A minibinder against a cupin domain

The binder covered a patch of strands and loops on a cupin type-2 domain-containing protein from Candidatus Firestonebacteria. This surface offered exposed backbone for hydrogen bonding, a nonpolar area rich in leucine, and a cluster of glutamate, histidine and tyrosine side chains.

Target sequence: MYLKKFKNGILLDRKTSINLELGLVKKKKDQLTALGLHLDEEEVYIVLKGKGRLLLGKKYKNVGPGTVVYVPAGVPHQFKALSNDFEYIYAATWPEELKKKKGSRS

Starting binder, 82 residues: MLPAGRRFTVEEQYVADDGRAMMVLVAEDGTRYPAELLDSRDHHAPAPSEVTLKEAAPGPAEVDLASPDRSADGRRILRRVR

Predicted structure:
């Protein structure tokens, strides 16, 4: 059994999960996430608080609490916080063959 | 070609009109290198301000994030764009 209360940072990582990562992200107004692109990962975002602007592919959409975002593999994405209390959970997949790349490439 | 071992400032990250995810890297001498972001593994990083290339291959290049924490294994794969 694995139970965790929400806190800023990684909530579930690859030490415990074979294929999943979950985390809580908090941003202040005008802060940006890194522009993300994951060739073989799907992601889900769940907005908990505040307001944000989502870039998904080439489209921009404002998002607020209760918004669920699906990010297909290979689609670029980024949030910009539009409020000081912007907060979301992400869930991402990490296929097993990507773990081997860290140890076998030069 | 992005030179290995050099540090770059990340001036900008954006999605081009053709859908490519892009970064503009600025070398110490001010030269601007547009680079295509091909893959990224760091889900917690803020937008990066600096990167360092680990290799200067003709294809995708592995970079270090400017401030990865000691427990993160984030990396970015970039391709130079003319």
């Amino acid at each position: 059994m694995y139970l965790k209360k929400f806190k800023n940072g990684i909530l579930l990582d690859r030490k415990t999960s074979i294929n999943l990562e979950l985390g809580l992200v908090k941003k202040k107004k005008d802060q940006l996430t890194a522009l993300g692109l994951h060739l073989d990962e799907e992601e889900v975002y769940i907005v908990l608080k505040g307001k944000g602007r989502l870039l998904l592919g080439k489209k921009y959409k404002n998002v607020g609490p209760g918004t669920v975002v699906y990010v297909p593999a290979g689609v670029p994405h980024q949030f910009k916080a539009l409020s000081n209390d912007f907060e979301y959970i992400y869930a991402a997949t990490w296929p097993e063959e990507l773990k081997k790349k860290k140890g076998s490439r030069s | 070609m992005l030179p290995a071992g050099r540090r770059f400032t990340v001036e900008e990250q954006y999605v081009a009109d053709d859908g490519r995810a892009m970064m503009v890297l600025v070398a110490e001498d001010g030269t601007r290198y547009p680079a295509e972001l091909l893959d990224s593994r760091d889900h917690h990083a803020p937008a990066p301000s600096e990167v360092t290339l680990k290799e200067a291959a003709p294809g995708p290049a592995e970079v270090d994030l400017a401030s990865p924490d000691r427990s993160a294994d984030g990396r970015r794969i970039l391709r130079r764009v003319r």

The binder's first three strands met the target around Leu35 to Leu39 and Pro76, while the following loop brought binder His43 and His44 up to target Tyr90. All structures and changes in binding described here were computed, not measured. Each variant was made from, and compared with, the best design up to that point, called the parent sequence.

Consider first glutamine 13 to valine with aspartate 17 to tyrosine, which was predicted to worsen binding. Binder Gln13, in the first strand, had lain against target Leu35 and hydrogen bonded to its backbone, a bond that valine's side chain cannot make. Binder Asp17, in a loop, had bonded through its backbone to target Lys58. The variant could not be placed reliably on the target, so its contacts were unknown.

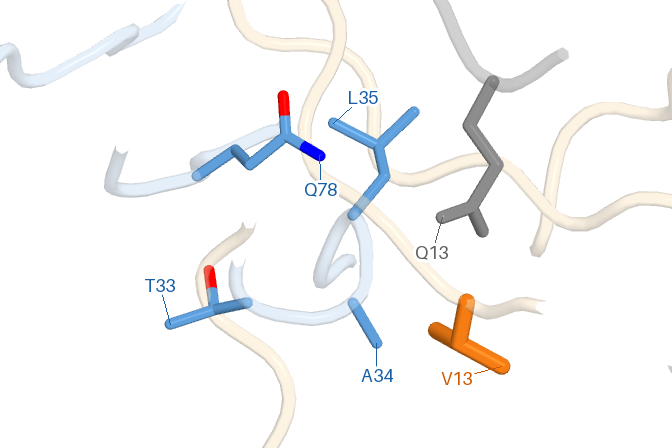
Overlay of glutamine 13 to valine near target Ala34 and Leu35, with the old side chain gray, the new one orange and target residues blue. Dashes in these pictures mark polar contacts in a single prediction; only those that persist from model to model count as bonds in the text.

The form with valine 24 to threonine and histidine 44 to serine was predicted to grip the target more tightly. Binder position 24, in the second strand, made no lasting contact either way. Binder His44 had rested against target Ile10, Val25 and Tyr90, whereas serine hydrogen bonded to Tyr88 and lay against Tyr88 and Tyr90. Next door, binder His43 exchanged a hydrogen bond to target Glu43 for one to Glu21 and gained contact with Ala92. A small hydroxyl plausibly suited the tyrosines better, although the replacements were not tested separately. Both were carried forward.

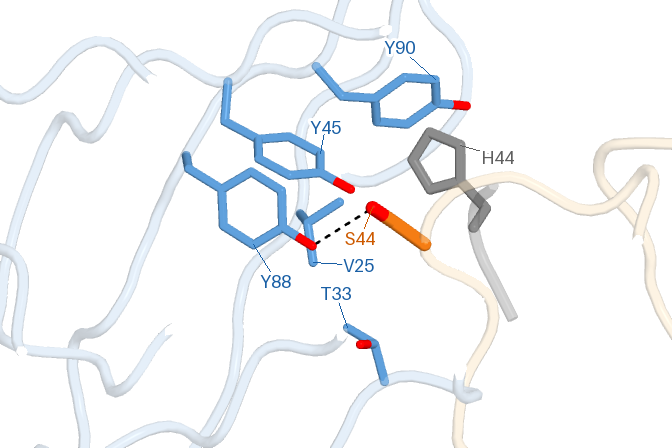
Overlay of histidine 44 to serine near target Val25, Tyr88 and Tyr90.

Against the target, the variant with alanine 21 to glutamate, serine 40 to asparagine and proline 46 to leucine performed far worse than the parent sequence in the prediction, and had no dependable placement. Binder Ser40, in the third strand, had hydrogen bonded to target Leu37 and His38 through both backbone and side chain, a fit that asparagine may have been too large to keep. Binder Ala21 had grazed target Leu35, Leu37 and Pro76, poor company for a charge, and Pro46 had made only light contacts.

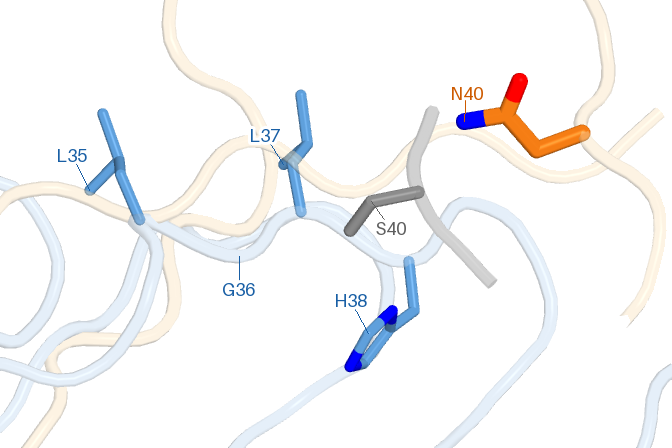
Overlay of serine 40 to asparagine near target Leu37 and His38.

Under glutamine 13 to aspartate and histidine 43 to asparagine, the modelled interface became much weaker, and the binder's position was uncertain. Binder His43 had hydrogen bonded to target Glu21 and Glu41 while its ring sat against His38, Tyr90 and Ala92. Asparagine is polar but lacks that ring, and aspartate cannot donate a hydrogen bond to the target Leu35 backbone as glutamine can. Either loss could have mattered.

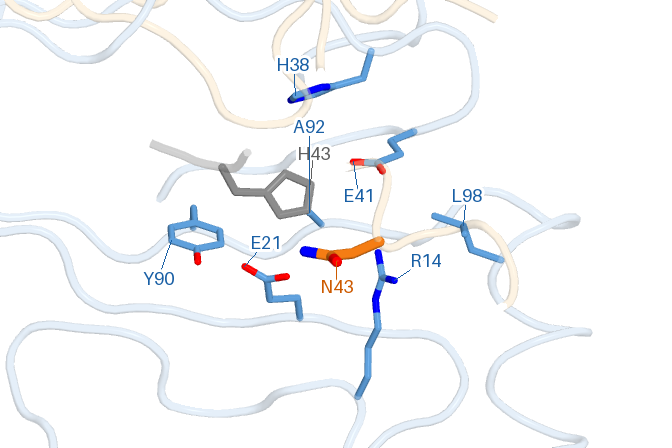
Overlay of histidine 43 to asparagine near target Glu21, His38, Glu41 and Tyr90.

Leucine 38 to tyrosine with aspartate 42 to proline greatly worsened predicted binding and left no trustworthy model of the complex. Binder Leu38 had only brushed target Leu37 and Leu39, and binder Asp42 had brushed Ala34 and His38, so lost contacts explained little. Proline restricts the backbone and might have distorted the loop carrying binder His43.

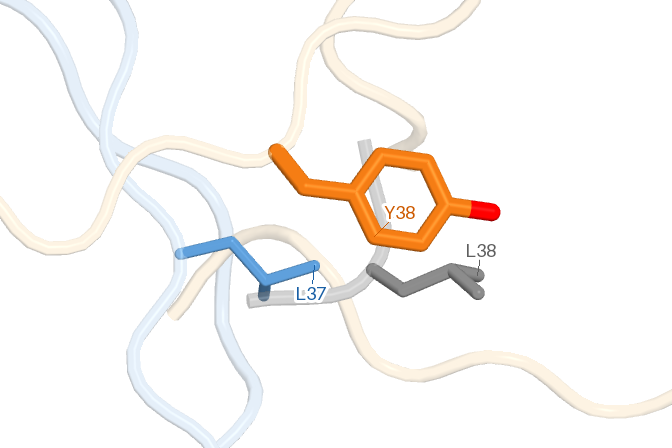
Overlay of leucine 38 to tyrosine near target Leu37.

The form with alanine 16 to methionine, serine 40 to aspartate and histidine 43 to tyrosine was expected to grip far less tightly, and its placement was unresolved. Binder Ala16 had merely grazed target Lys58, but the other two residues had been closely engaged. Aspartate lacks serine's hydroxyl for bonding around target Leu37 and His38, and tyrosine may have been too long for the histidine's space.

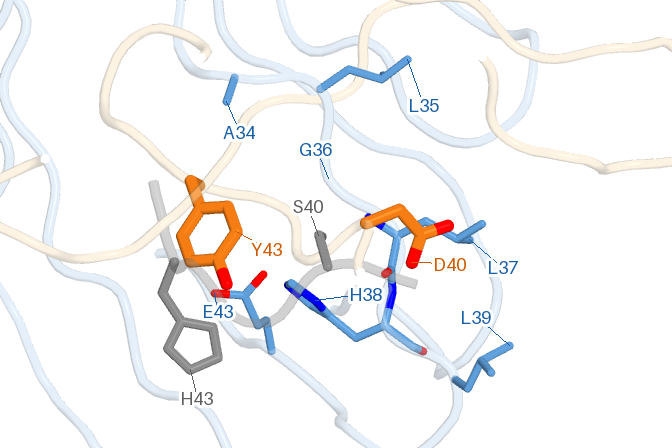
Overlay of histidine 43 to tyrosine and serine 40 to aspartate near target Leu37, His38 and Glu43.

With histidine 43 to methionine and proline 48 to valine, the binder's computed performance fell far below that of the parent sequence, with no reliable pose. Methionine could offer bulk but could not replace the hydrogen bonds to target Glu21 and Glu41. Binder Pro48 had rested on target Ala34 and may also have stiffened its own loop.

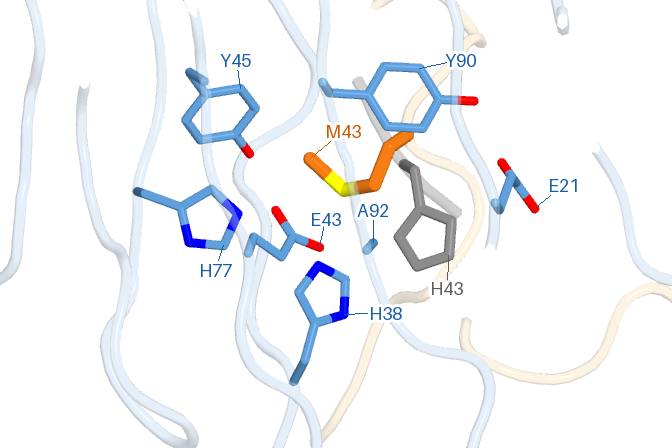
Histidine 43 to methionine near target Glu21, His38, Tyr90 and Ala92.

Under leucine 37 to glutamine and aspartate 42 to leucine, the predicted interface became much weaker, and no arrangement could be trusted. Binder Leu37, in the third strand, had nestled against target Leu35, Gly36 and Leu37, where a polar amide was probably a poor substitute. Binder Asp42 had little direct contact to lose.

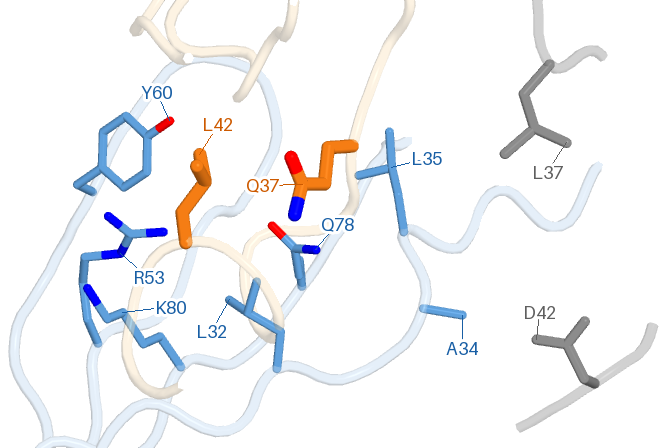
Overlay of leucine 37 to glutamine and aspartate 42 to leucine, with target Leu32, Ala34 and Leu35.

Consider arginine 41 to histidine with serine 44 to arginine, which worsened predicted binding. Binder His41 turned light loop contacts into a hydrogen bond with target Glu41 and contact with Trp94. Binder Arg44 formed a salt bridge with target Glu21 and hydrogen bonds to Lys27 and Tyr90, but gave up Tyr88. Meanwhile binder His43 switched its bond from target Glu21 to Glu43, and binder Asp39 and Ser40 lost bonds to the target backbone. The new contacts apparently did not repay the disturbance.

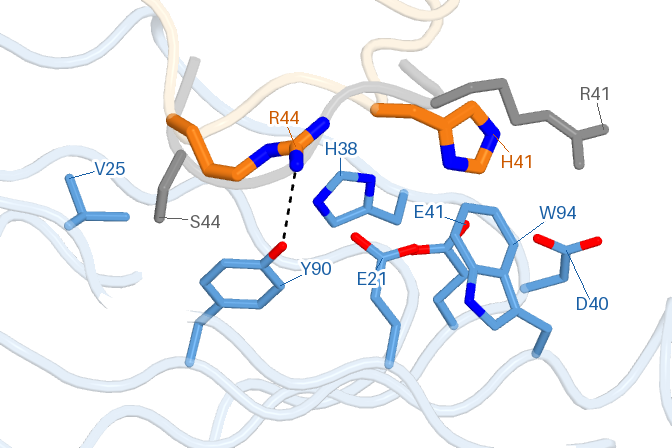
Serine 44 to arginine and arginine 41 to histidine near target Glu21, Glu41, Tyr90 and Trp94.

The form with arginine 6 to serine, proline 34 to glutamate and arginine 70 to glycine was predicted to hold the target more tightly. These positions, in the first strand, the third strand and a loop, made no steady contact before or after. Elsewhere, binder Val15 settled against target Leu35 and binder Ala21 against Leu35 and Pro76, while binder Arg76 lost a bond to the Leu35 backbone. Any effect was presumably indirect. All three replacements were kept.

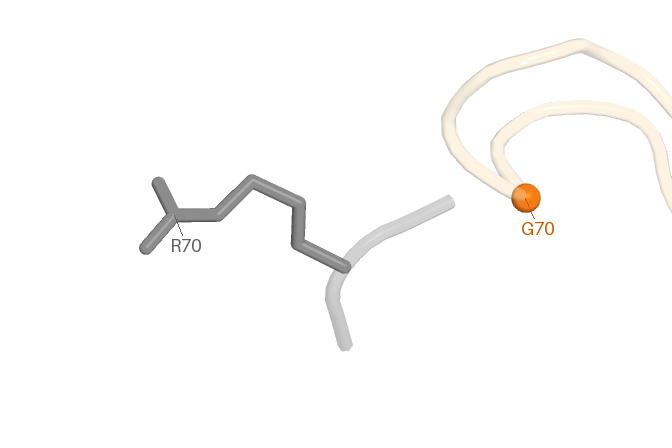
Overlay of arginine 70 to glycine, with no target residue close enough to draw.

Against the target, valine 15 to isoleucine, leucine 37 to glutamate and aspartate 42 to asparagine together performed far worse than the parent sequence in the model. The binder shifted, and its Glu37 only skimmed the target Gly36 and Leu37 that leucine had pressed against, suggesting that charge was unwelcome there. Binder Ile15 kept valine's contacts with target Leu35, Leu55 and Pro76 but lost Lys58, and position 42 still just brushed target His38.

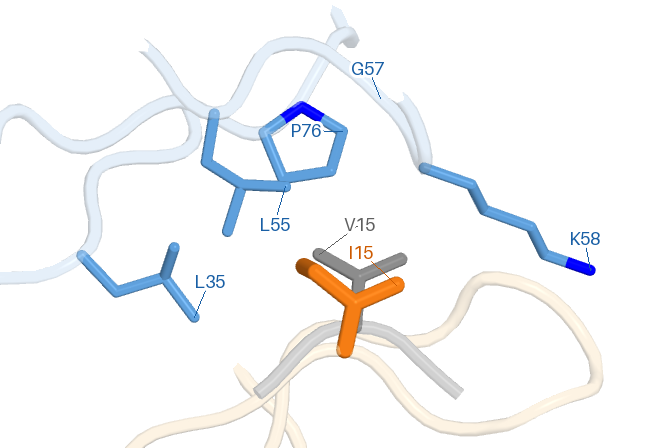
Valine 15 to isoleucine near target Leu35, Leu55, Lys58 and Pro76.

Under leucine 38 to isoleucine, serine 44 to methionine and proline 46 to arginine, the computed interface became weaker. Binder positions 38 and 46 kept their faint contacts. Binder Met44, however, left target Tyr88 and Tyr90 and only grazed Thr33 and Ala34, making the loss of serine's hydrogen bond and close fit the likeliest cause.

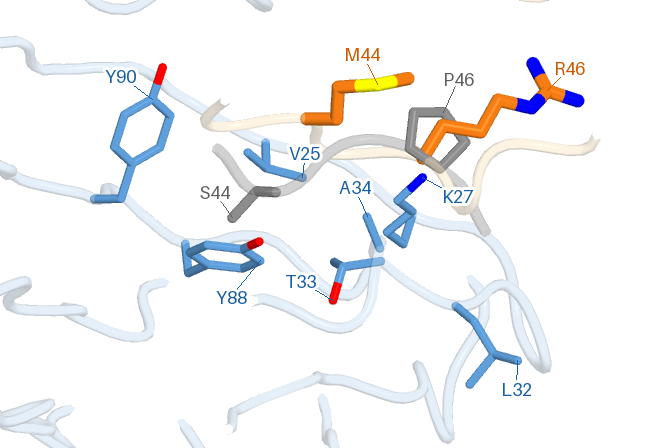
Serine 44 to methionine and proline 46 to arginine near target Thr33, Ala34, Tyr88 and Tyr90.

Glutamine 13 to serine, aspartate 39 to glutamate and arginine 41 to histidine together greatly worsened predicted binding. Binder Ser13 still touched target Leu35, and binder Glu39 still touched target Leu39, but neither kept its hydrogen bond to the target backbone. One side chain had become shorter and the other longer, suggesting that these bonds needed an exact reach. Binder His41 gained contact with target Trp94, evidently too little to compensate.

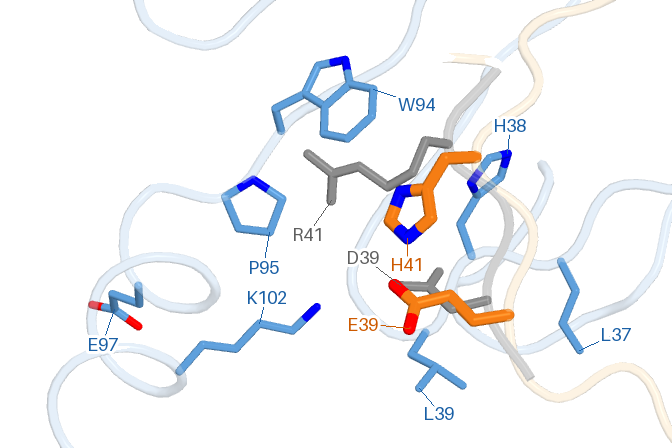
Aspartate 39 to glutamate and arginine 41 to histidine near target Leu39 and Trp94.

The form with alanine 66 to valine and aspartate 73 to serine gripped more tightly in the prediction. These residues, in the binder's fifth and sixth strands, had no lasting contact with the target in either form. Binder Ser40 gained a hydrogen bond to target His38, and binder His43 lost contact with target Glu43, but the contacts gave no clear explanation. Both replacements entered the parent sequence.

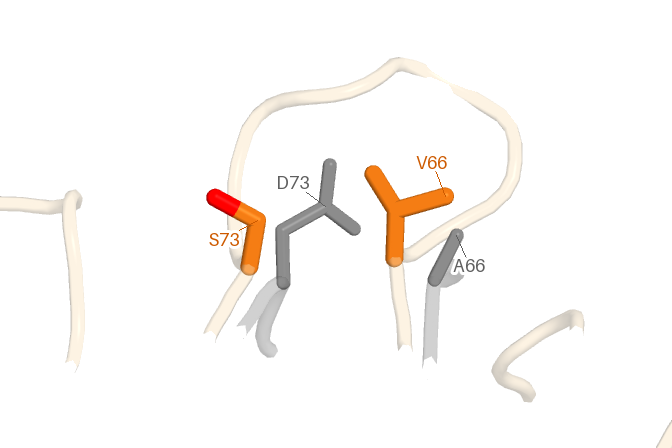
Aspartate 73 to serine and alanine 66 to valine, with no target residue close enough to draw.

The variant with threonine 31 to glutamate, serine 44 to aspartate and alanine 45 to histidine was predicted to perform worse than the parent sequence. Binder Asp44 preserved the bond to target Tyr88 and the contact with Tyr90, but put a negative charge near target Glu43, where repulsion was likely. Binder His45 kept alanine's backbone bond to target Ala34, and position 31 stayed out of contact.

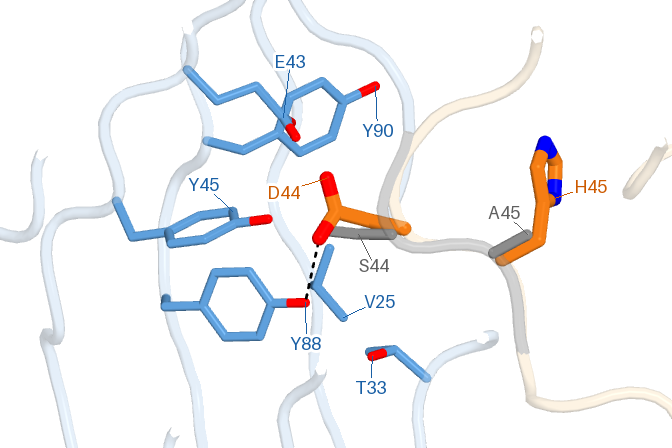
Serine 44 to aspartate and alanine 45 to histidine near target Glu43, Tyr88 and Tyr90.

Under valine 15 to leucine, aspartate 17 to glutamate and leucine 37 to tryptophan, the modelled interface became far weaker, with no credible placement. Binder Val15 had fitted among target Leu35, Leu55, Lys58 and Pro76, binder Asp17 had bonded to Lys58, and binder Leu37 had lain against target Gly36 and Leu37. Every replacement added bulk, so crowding was a possible cause.

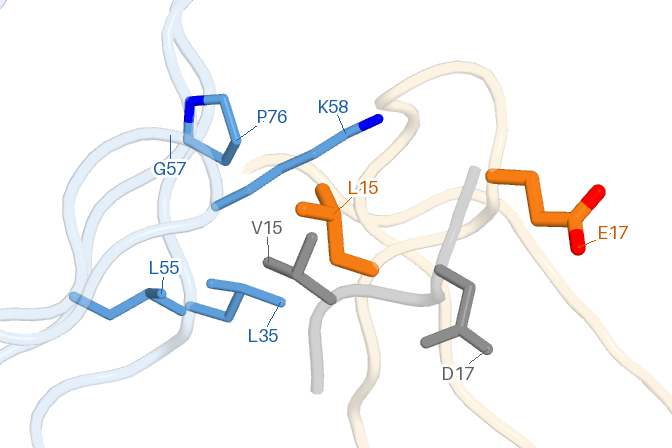
Overlay of valine 15 to leucine and aspartate 17 to glutamate near target Leu35, Lys58 and Pro76.

Consider tyrosine 14 to isoleucine, methionine 22 to tryptophan and leucine 37 to methionine, which greatly worsened predicted binding. Binder positions 14 and 22 lost their slight touch on target Leu35, while binder Met37 kept target Leu37 but traded Gly36 for Leu35. Binder Gln13 lost its bond to the Leu35 backbone, Ala21 lost contact with that residue, and Asp17 swapped its backbone bond to target Lys58 for a salt bridge. The replacements may have unsettled the strands facing Leu35.

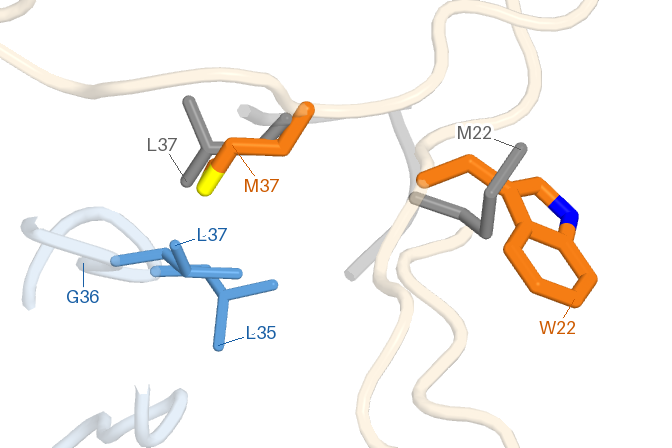
Leucine 37 to methionine and methionine 22 to tryptophan near target Leu35, Gly36 and Leu37.

The best design overall carried Ser6, Thr24, Glu34, Ser44, Val66, Gly70 and Ser73, of which only Ser44 steadily touched the target. It was predicted to bind far better than the starting binder, with a confidently modelled interface.

Final binder: MLPAGSRFTVEEQYVADDGRAMMTLVAEDGTRYEAELLDSRDHSAPAPSEVTLKEAAPGPAEVDLVSPDGSASGRRILRRVR

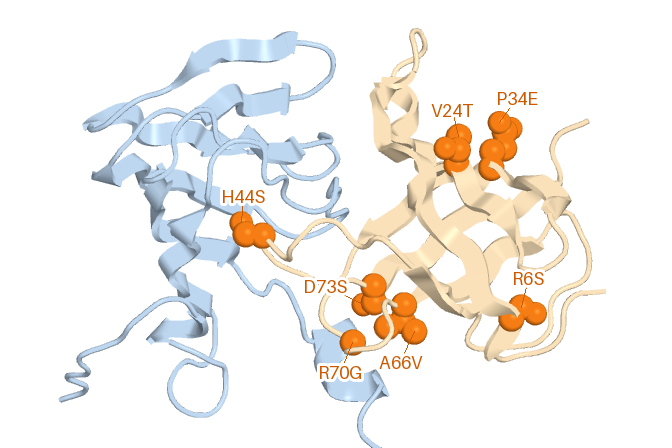
The final complex, with the target pale blue, the binder pale orange and side chains that differ from the start as orange spheres.

Because replacements always came in groups, preferences at single positions remained inferences. The predictions favored compact nonpolar side chains, binder Val15, Ala21 and Leu37, over the area formed by target Leu35, Gly36, Leu37 and Pro76. They also favored polar side chains of the right length to reach the target backbone: Gln13 to Leu35, Asp39 to Leu39 and Ser40 to Leu37, with Ser40 also bonding to target His38.

In the binder's loop, the predictions favored histidine at 43, bonding to target Glu21 and Glu41 with its ring against His38 and Tyr90, and a small, neutral serine at 44 beside target Tyr88 and Tyr90. Backbone bonds from binder Ala45 and Ala47 to target Ala34 and Leu32 completed the hold. The changes to avoid, on these predictions, were charge or extra bulk against the nonpolar area, a long or acidic residue at 44, and any replacement that gave up His43 or the hydrogen bonds to the target backbone.